Biochemist: The target is the hydrogenase maturation factor HypA: MHEASIAATILERLGEHPDLAGRAIRVVRLRVGRLSTVVPANLEFMFGVLAEGTPLAGARLEIEEVPARAVCDACGTPFAVDDPVFLCPACGSGSVRLESGRELTIDSVETDERGTDERQEADGAHQGAGKGPGRE

The starting design is this minibinder: QKNLKVSMKFEAKKKEYPYNVMLELILKMNLNGKEYEFHFRGLYSKGEDYYKEFAEYVAEELKKIKLFILREAKKQQ

Predicted structure:
């Protein structure tokens, strides 16, 4: 897992996103699964380092850690996965399905208030995309 | 040659699971009197060349930490 590489990818994608061009990005919200091995504090640090000198300088990461959960295929028992040991605690089966815990996604982006400093403003953003203008 | 005072300490950990290996490296750095702590973690299948994969990951992260060190050194000028 590469926090610096992840941070660089986030910056690249946000810097290239046409719906965000000319907008001040304040907050980037991430969903990070507990089995991703990403260290949130390390990712926040690397993002700050790499954002310096770019339009995203000063933007804050807000990271939601998503619990790892599984369901047993043999007995149907749902359970939490605390370690990468995928065994059903009810029946001992190794046939389990992971339902969460590997996420690594940009969930949303918060920008300046719409209509106050918007480059190409609401007309295009509301009608077509449905996401770029700080709503994901 | 500069007023750059850096010390680093590393602590490596390995945890084995039935099909996986977790590698962790903790880097404690003092840069001009300020303390920093970085945690590097990788989860690998036992069949992978996981020491190599982890070393490559850490090397890339260290390049960015080096960039940070150089920027902080400029601020002390």
């Amino acid at each position: 897992m590469h926090e610096a590489s992840i941070a660089a990818t986030i910056l690249e994608r946000l810097g290239e996103h046409p719906d965000l061009a000319g907008r001040a990005i304040r907050v980037v919200r991430l969903r990070v699964g507990r089995l991703s091995t990403v260290v949130p504090a390390n990712l926040e640090f690397m993002f700050g380092v790499l954002a310096e000198g770019t339009p995203l300088a000063g933007a804050r990461l807000e990271i939601e850690e998503v619990p790892a959960r599984a369901v047993c295929d043999a007995c149907g028992t749902p359970f939490a996965v605390d370690d990468p040991v995928f065994l059903c605690p009810a029946c001992g089966s190794g046939s389990v399905r992971l339902e969460s815990g590997r996420e690594l996604t940009i969930d949303s982006v918060e920008t300046d208030e719409r209509g106050t400093d918007e480059r190409q403003e609401a007309d295009g953003a509301h009608q077509g995309a449905g996401k770029g203008p700080g709503r994901e | 040659q500069k007023n750059l005072k850096v010390s680093m300490k590393f602590e490596a950990k390995k945890k084995e699971y039935p099909y996986n290996v977790m590698l962790e490296l903790i880097l404690k750095m003092n840069l001009n009197g300020k303390e920093y702590e970085f945690h590097f973690r990788g989860l690998y299948s036992k069949g992978e060349d996981y020491y190599k994969e982890f070393a490559e990951y850490v090397a890339e992260e260290l390049k960015k930490i080096k960039l940070f060190i150089l920027r902080e050194a400029k601020k002390q000028q």

Structural biologist: The structures and binding outcomes here are all computed predictions, with no affinity measurement behind them.

Biochemist: The first step is L43K, on the binder's third strand, where the leucine rests against target P84. Is it predicted to impair binding?

Structural biologist: Yes, predicted binding is impaired, and the complex has no reliable placement. A charged lysine probably suits the nonpolar proline ring less well. The starting design remains the running best.

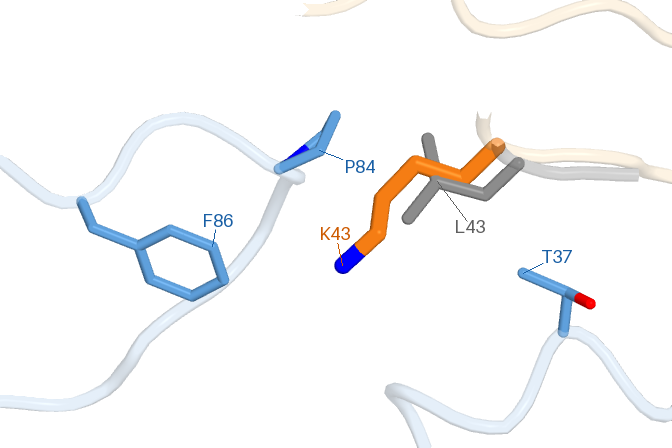
L43K near target T37, P84 and F86, with the old side chain gray, the new one orange and target residues blue. Only one of the repeated predictions is pictured each time, with dashes for its possible hydrogen bonds; some don't hold up in repeat predictions, and the text doesn't count them.

Biochemist: Next come Y17F and F68L. Binder loop residue Y17 touches target D83, P84 and V85, while helical F68 covers target F45 and V49. Does the modelled complex tighten or loosen?

Structural biologist: It loosens greatly, and the binder's position becomes uncertain. Leucine may cover that hydrophobic patch poorly, but the two mutations cannot be separated here.

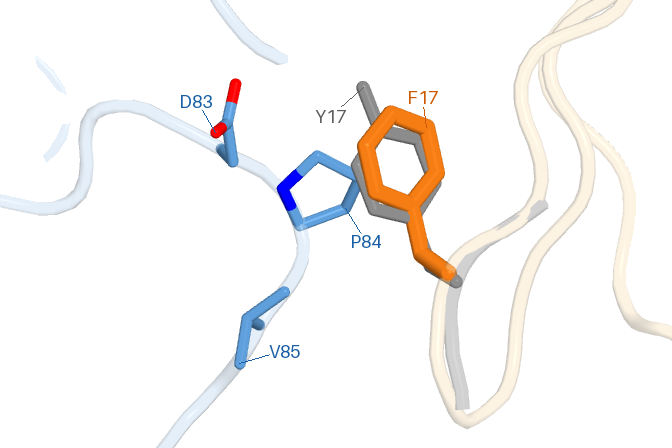
Y17F laid onto the earlier design's pose, beside target D83, P84 and V85.

Biochemist: Could G42Q weaken the interaction? That glycine, in the binder's third strand, only grazes target T37.

Structural biologist: Yes, the prediction is much weaker, with no trustworthy arrangement to inspect. Perhaps there is no room for a side chain, or the strand needs glycine's flexibility.

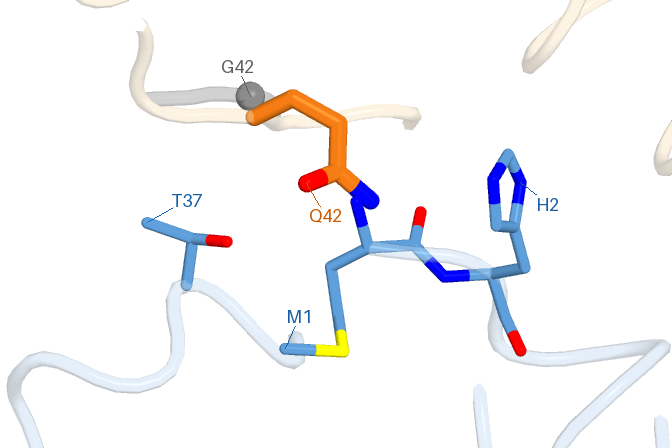
G42Q laid onto the earlier design's pose, near target M1, H2 and T37.

Biochemist: Y17D replaces the binder ring lying against target D83, P84 and V85. Does predicted binding improve on the running best?

Structural biologist: No, it declines, and the docking is again uncertain. Aspartate offers little packing surface and would bring negative charge near target D83, either of which could hurt.

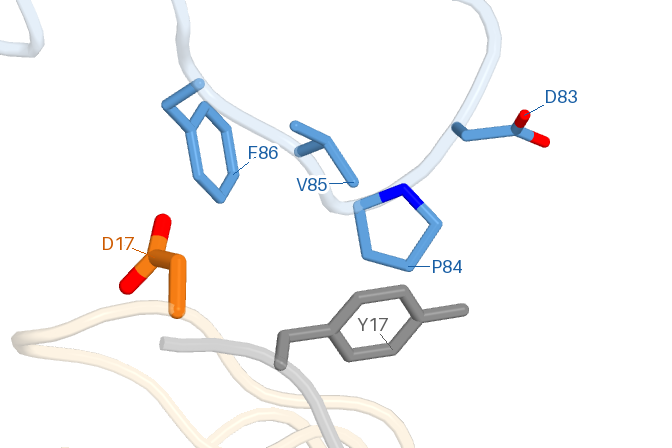
Y17D with target D83, P84, V85 and F86.

Biochemist: In the binder's helix, K64 lies against target A4, M46 and L50. Does K64P show enhanced predicted affinity?

Structural biologist: Yes, greatly enhanced, and it becomes the running best. Proline touches the same three residues, so the contacts alone don't explain it. It usually strains a helix, but removing a charge from this hydrophobic patch may matter more.

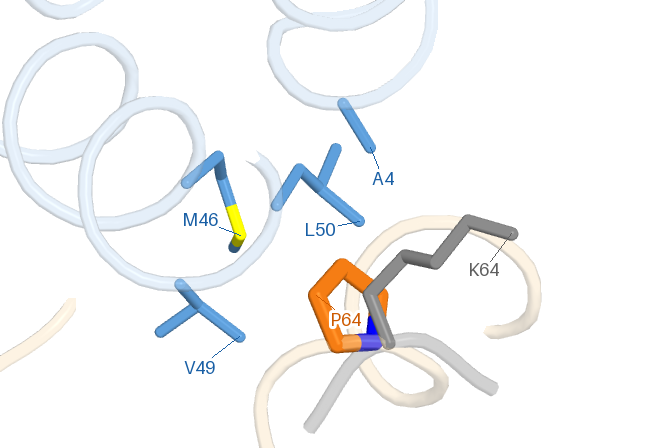
K64P with target A4, M46, V49 and L50.

Biochemist: Now H39N with P64V. The binder's strand residue H39 touches target V39 and makes a backbone hydrogen bond to target N42; P64 meets target A4, M46 and L50. Does the pair impair modelled binding?

Structural biologist: No, it improves it greatly, and both carry forward. Binder N39 keeps the backbone bond but leaves target V39, while V64 exchanges target A4 for V49. Valine plausibly fits this nonpolar patch and restores a helical backbone hydrogen bond, though neither mutation can be credited alone.

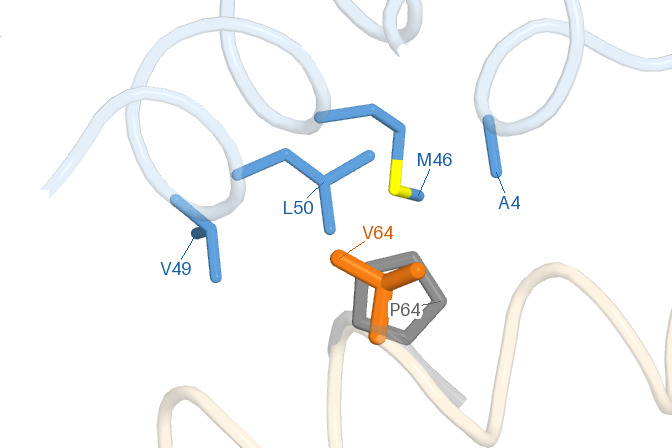
P64V with target A4, M46, V49 and L50.

Biochemist: Y17F returns, this time with R41Q. Binder Y17 sits on target D83, P84 and V85, and strand residue R41 on target V39. Is the computed complex tighter or looser?

Structural biologist: Tighter, making this the running best. Both new residues keep those partners, and binder Y44 now reaches target M1. Shedding a hydroxyl and a charge beside nonpolar residues may help. It also casts suspicion on F68L in the earlier pairing, although the background has changed.

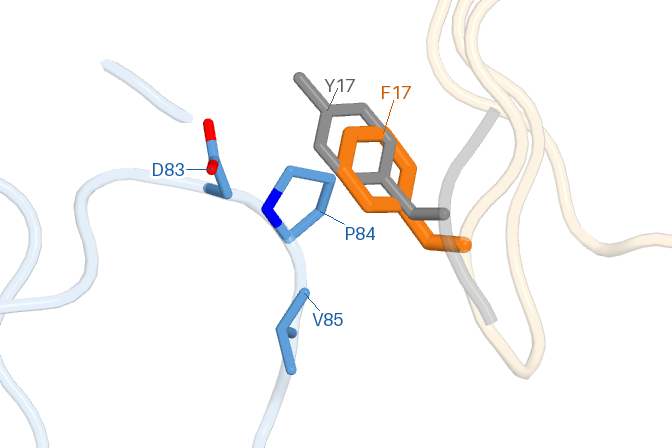
Y17F with target D83, P84 and V85.

Biochemist: On the binder's helix, E60 brushes target A4. E61 contacts target E3, A4 and M46 and hydrogen-bonds to A4's backbone, despite sharing E3's charge. Could E60T with E61H weaken the interaction?

Structural biologist: Yes, it likely does in the model. T60 remains peripheral, while H61 removes the charge clash, reaches target H2 and adds hydrogen bonds to E3. Binder Y44 loses target M1, but otherwise the contacts look favorable and don't account for the decline.

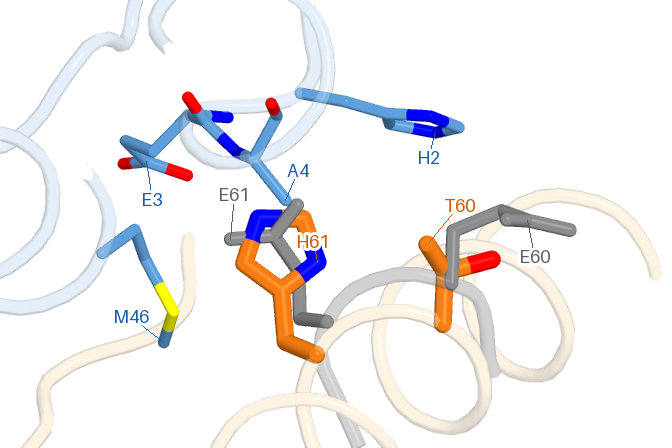
E61H and E60T with target H2, E3, A4 and M46.

Biochemist: Binder F17 spans target D83, P84 and V85. Compared with the running best, is F17I predicted to bind better?

Structural biologist: No, predicted binding declines. Isoleucine keeps P84 and V85 but misses D83. Binder M22 picks up target P84, while Y44 leaves target M1. A flat ring probably covers this loop better than a branched chain.

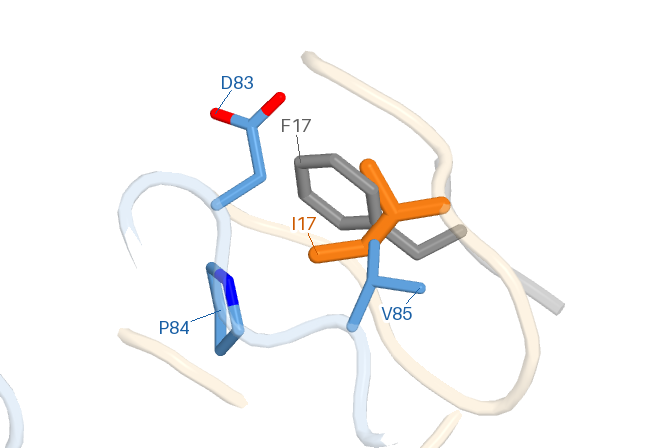
F17I with target D83, P84 and V85.

Biochemist: Binder Q41 leans on target V39. Does Q41F enhance the computed affinity?

Structural biologist: No, it is diminished. Phenylalanine touches the same valine and gains no partner. The cause is unclear, though a large ring might stay partly exposed here.

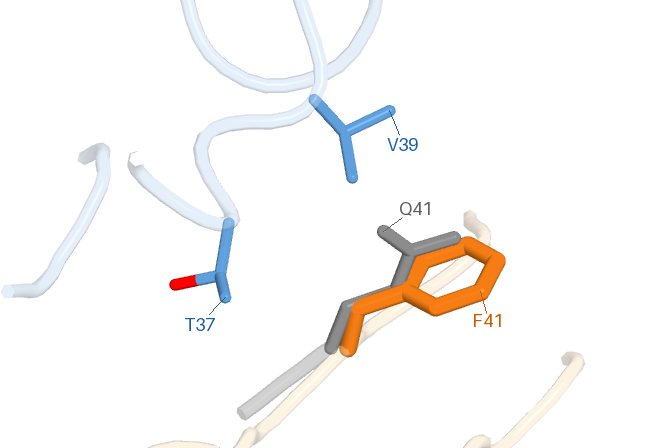
Q41F with target T37 and V39.

Biochemist: Next are Y57T and E61Y in the binder's helix. Y57 lies along target M1, H2 and E3, hydrogen-bonding to E3; E61 meets target E3, A4 and M46. Is predicted binding impaired?

Structural biologist: Yes, severely. T57 retains only target H2, with a hydrogen bond. Y61 bonds to E3 and touches H2 and M46, but loses A4. Binder F40 gains target N42, yet binder Y36, Y44 and I65 lose target F45, M1 and M46, respectively. Moving the tyrosine one turn along the helix seems to unsettle the wider interface.

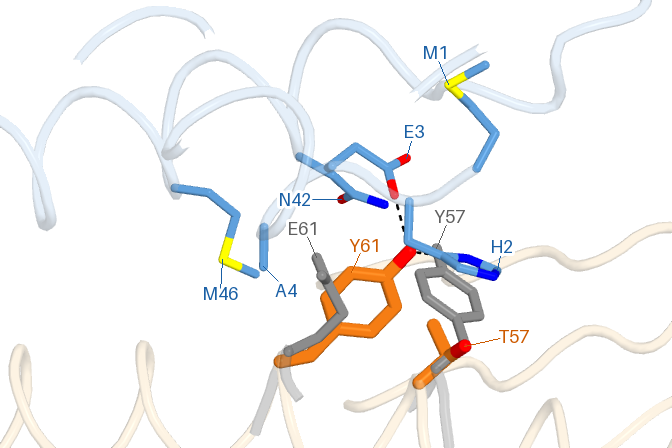
E61Y and Y57T with target M1, H2, E3, A4, N42 and M46.

Biochemist: Binder F17 covers target D83 through V85, and L43 also touches P84. In the model, do F17R and L43K tighten or loosen the complex?

Structural biologist: They loosen it. R17 forms a salt bridge with target D83 but gives up the ring's packing. K43 touches target T37 and P84, and binder Y19 reaches target V85. An exposed ion pair probably cannot repay the lost hydrophobic cover, though either mutation could be responsible.

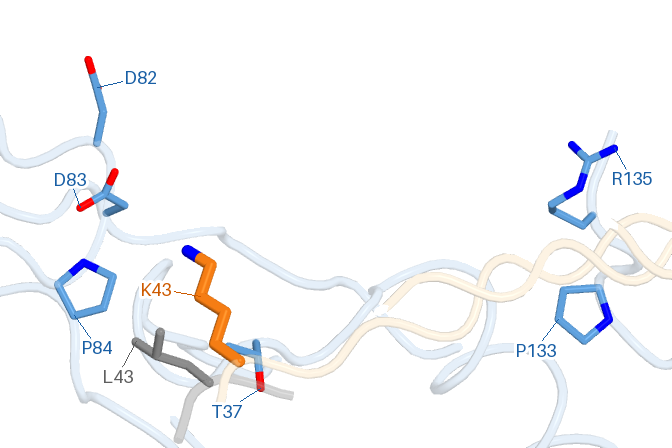
L43K with target T37, D82, D83 and P84.

Biochemist: Could Y57F with F68A weaken the interaction? Binder Y57 contacts the target's first three residues and bonds to E3; F68 rests on target F45 and V49.

Structural biologist: Yes, it is predicted to. F57 keeps only target H2, and A68 only F45. Binder N20 gains a hydrogen bond to the backbone of target P84, while Y44 loses M1. The missing hydroxyl and the missing ring are both plausible causes.

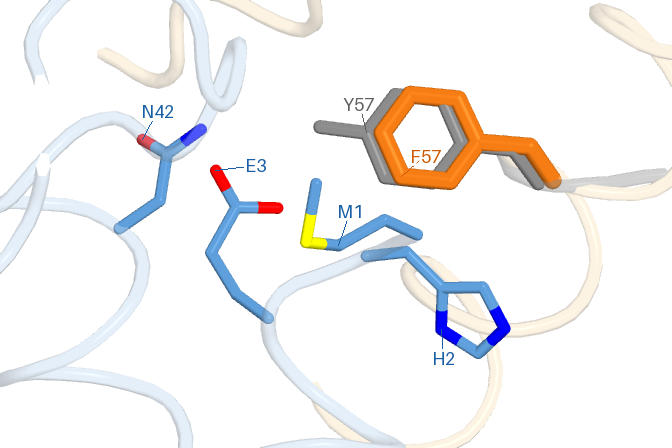
Y57F with target M1, H2, E3 and N42.

Biochemist: Binder E60 scarcely reaches target A4, while V64 nestles against target M46, V49 and L50. Do E60D and V64T improve predicted binding over the running best?

Structural biologist: No, it declines. D60 makes no lasting contact, and T64 keeps valine's partners. Binder P18 gains target V85, but both Y44 and Y57 lose target M1. Threonine resembles valine in shape, so its hydroxyl in a nonpolar patch is a reasonable suspect, though E60D may contribute.

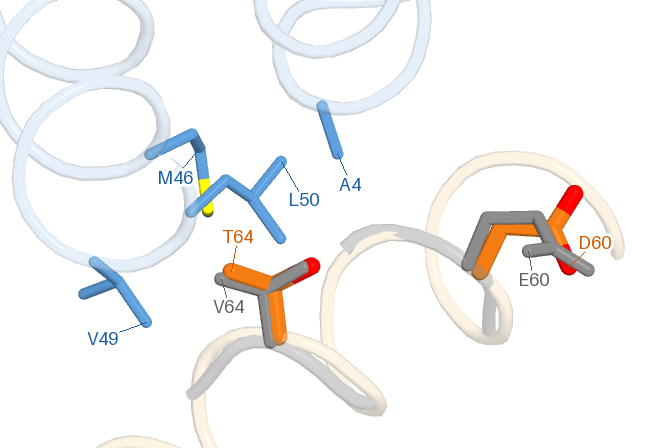
V64T and E60D with target A4, M46, V49 and L50.

Biochemist: F38, on the binder's third strand, presses against target F45 and M46. Does F38A show enhanced modelled affinity?

Structural biologist: No, it is sharply diminished. Alanine loses both partners and merely skims target N42, and binder Y44 leaves target M1. Removing the ring likely opens a gap in the hydrophobic center of the interface.

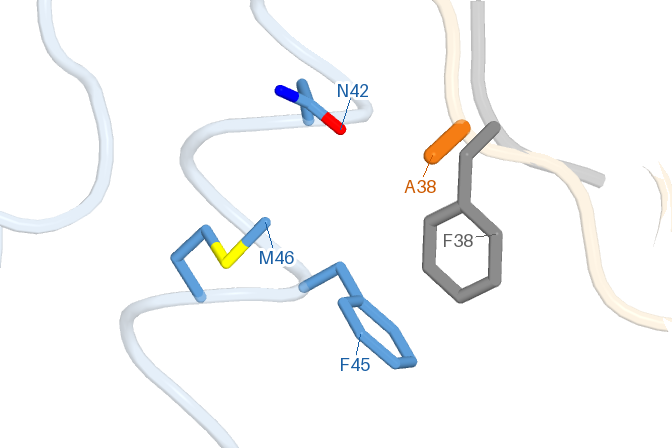
F38A with target N42, F45 and M46.

Biochemist: Y57W changes the binder tyrosine that lines target M1, H2 and E3 and hydrogen-bonds to E3. Does it impair predicted binding?

Structural biologist: Yes, badly. Tryptophan keeps M1 and H2 but loses E3 altogether, and binder Y44 loses M1. Every replacement tried at 57 drops the bond to E3, suggesting that tyrosine's shape and hydroxyl both suit this spot.

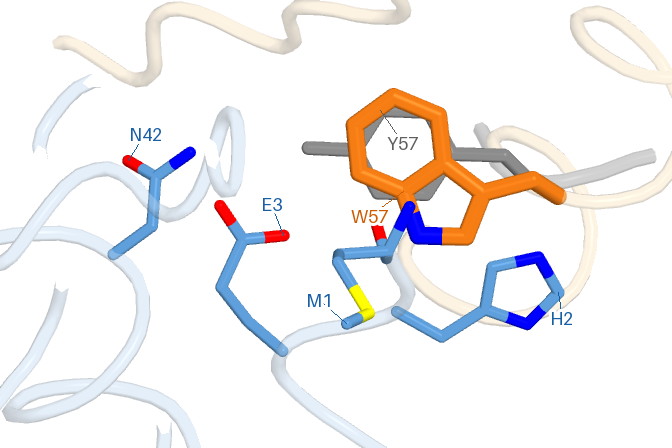
Y57W with target M1, H2, E3 and N42.

Biochemist: On the binder's third strand, F40 lightly touches target N42, and L43 contacts target P84. Do F40Y and L43A tighten or loosen the modelled complex?

Structural biologist: They loosen it considerably. Y40 only brushes target N42 and M46, while A43 loses P84 and just grazes target T37. Binder M22 reaches P84, and Y44 loses target M1. Lost leucine packing or a poorly accommodated hydroxyl could each explain it.

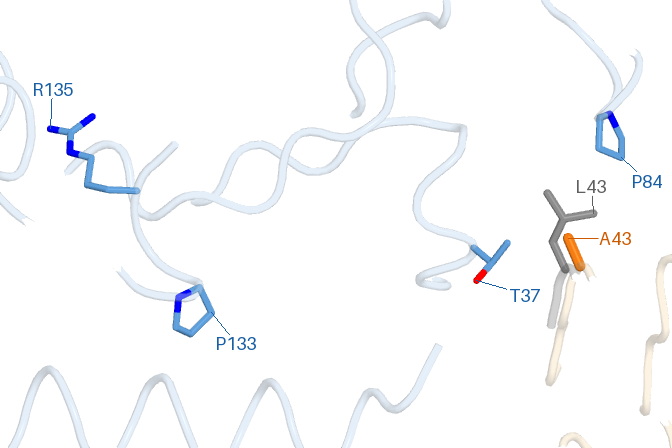
L43A with target T37, P84, P133 and R135.

Biochemist: Which design is best overall?

Structural biologist: The one carrying Y17F, H39N, R41Q and K64V, which has a confidently modelled interface and is predicted to bind far better than the start: QKNLKVSMKFEAKKKEFPYNVMLELILKMNLNGKEYEFNFQGLYSKGEDYYKEFAEYVAEELKVIKLFILREAKKQQ

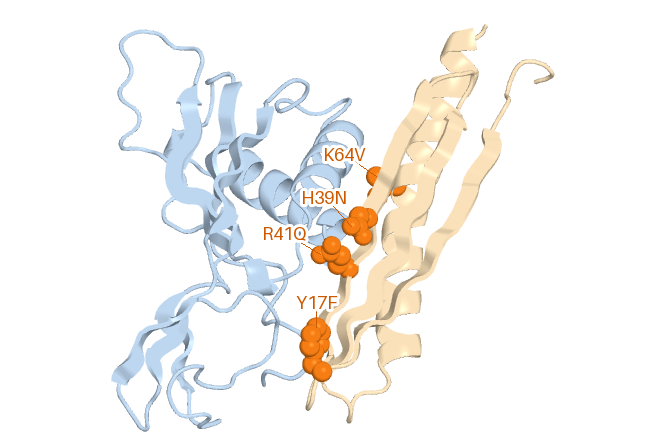
The whole final complex, with the target pale blue, the binder pale orange and side chains that differ from the start as orange spheres.

Biochemist: What does this target want from a binder?

Structural biologist: The predictions favor hydrophobic cover over the target's helical F45, M46, V49 and L50. Binder F38 and a small nonpolar residue at 64 have the clearest support, joined by Y36, I65, L67 and F68. At the edge, binder R71 forms a salt bridge with target E52.

At the target's N-terminus, they favor tyrosine at binder 57, bonded to target E3, with Y44 on M1 and E61 retained despite its charge. The target's D83 to V85 loop seems to want an aromatic ring at binder 17 and leucine at 43. Along the binder's strand, the favored design has N39 bonded through its backbone to target N42, glutamine at 41 and glycine at 42.

The predictions argue against charges at binder 17, 43 and 64, shrinking the packing side chains, and adding bulk at 42 or 57. Extra hydrogen bonds or salt bridges do not by themselves make a better modelled complex, especially when they cost nonpolar packing.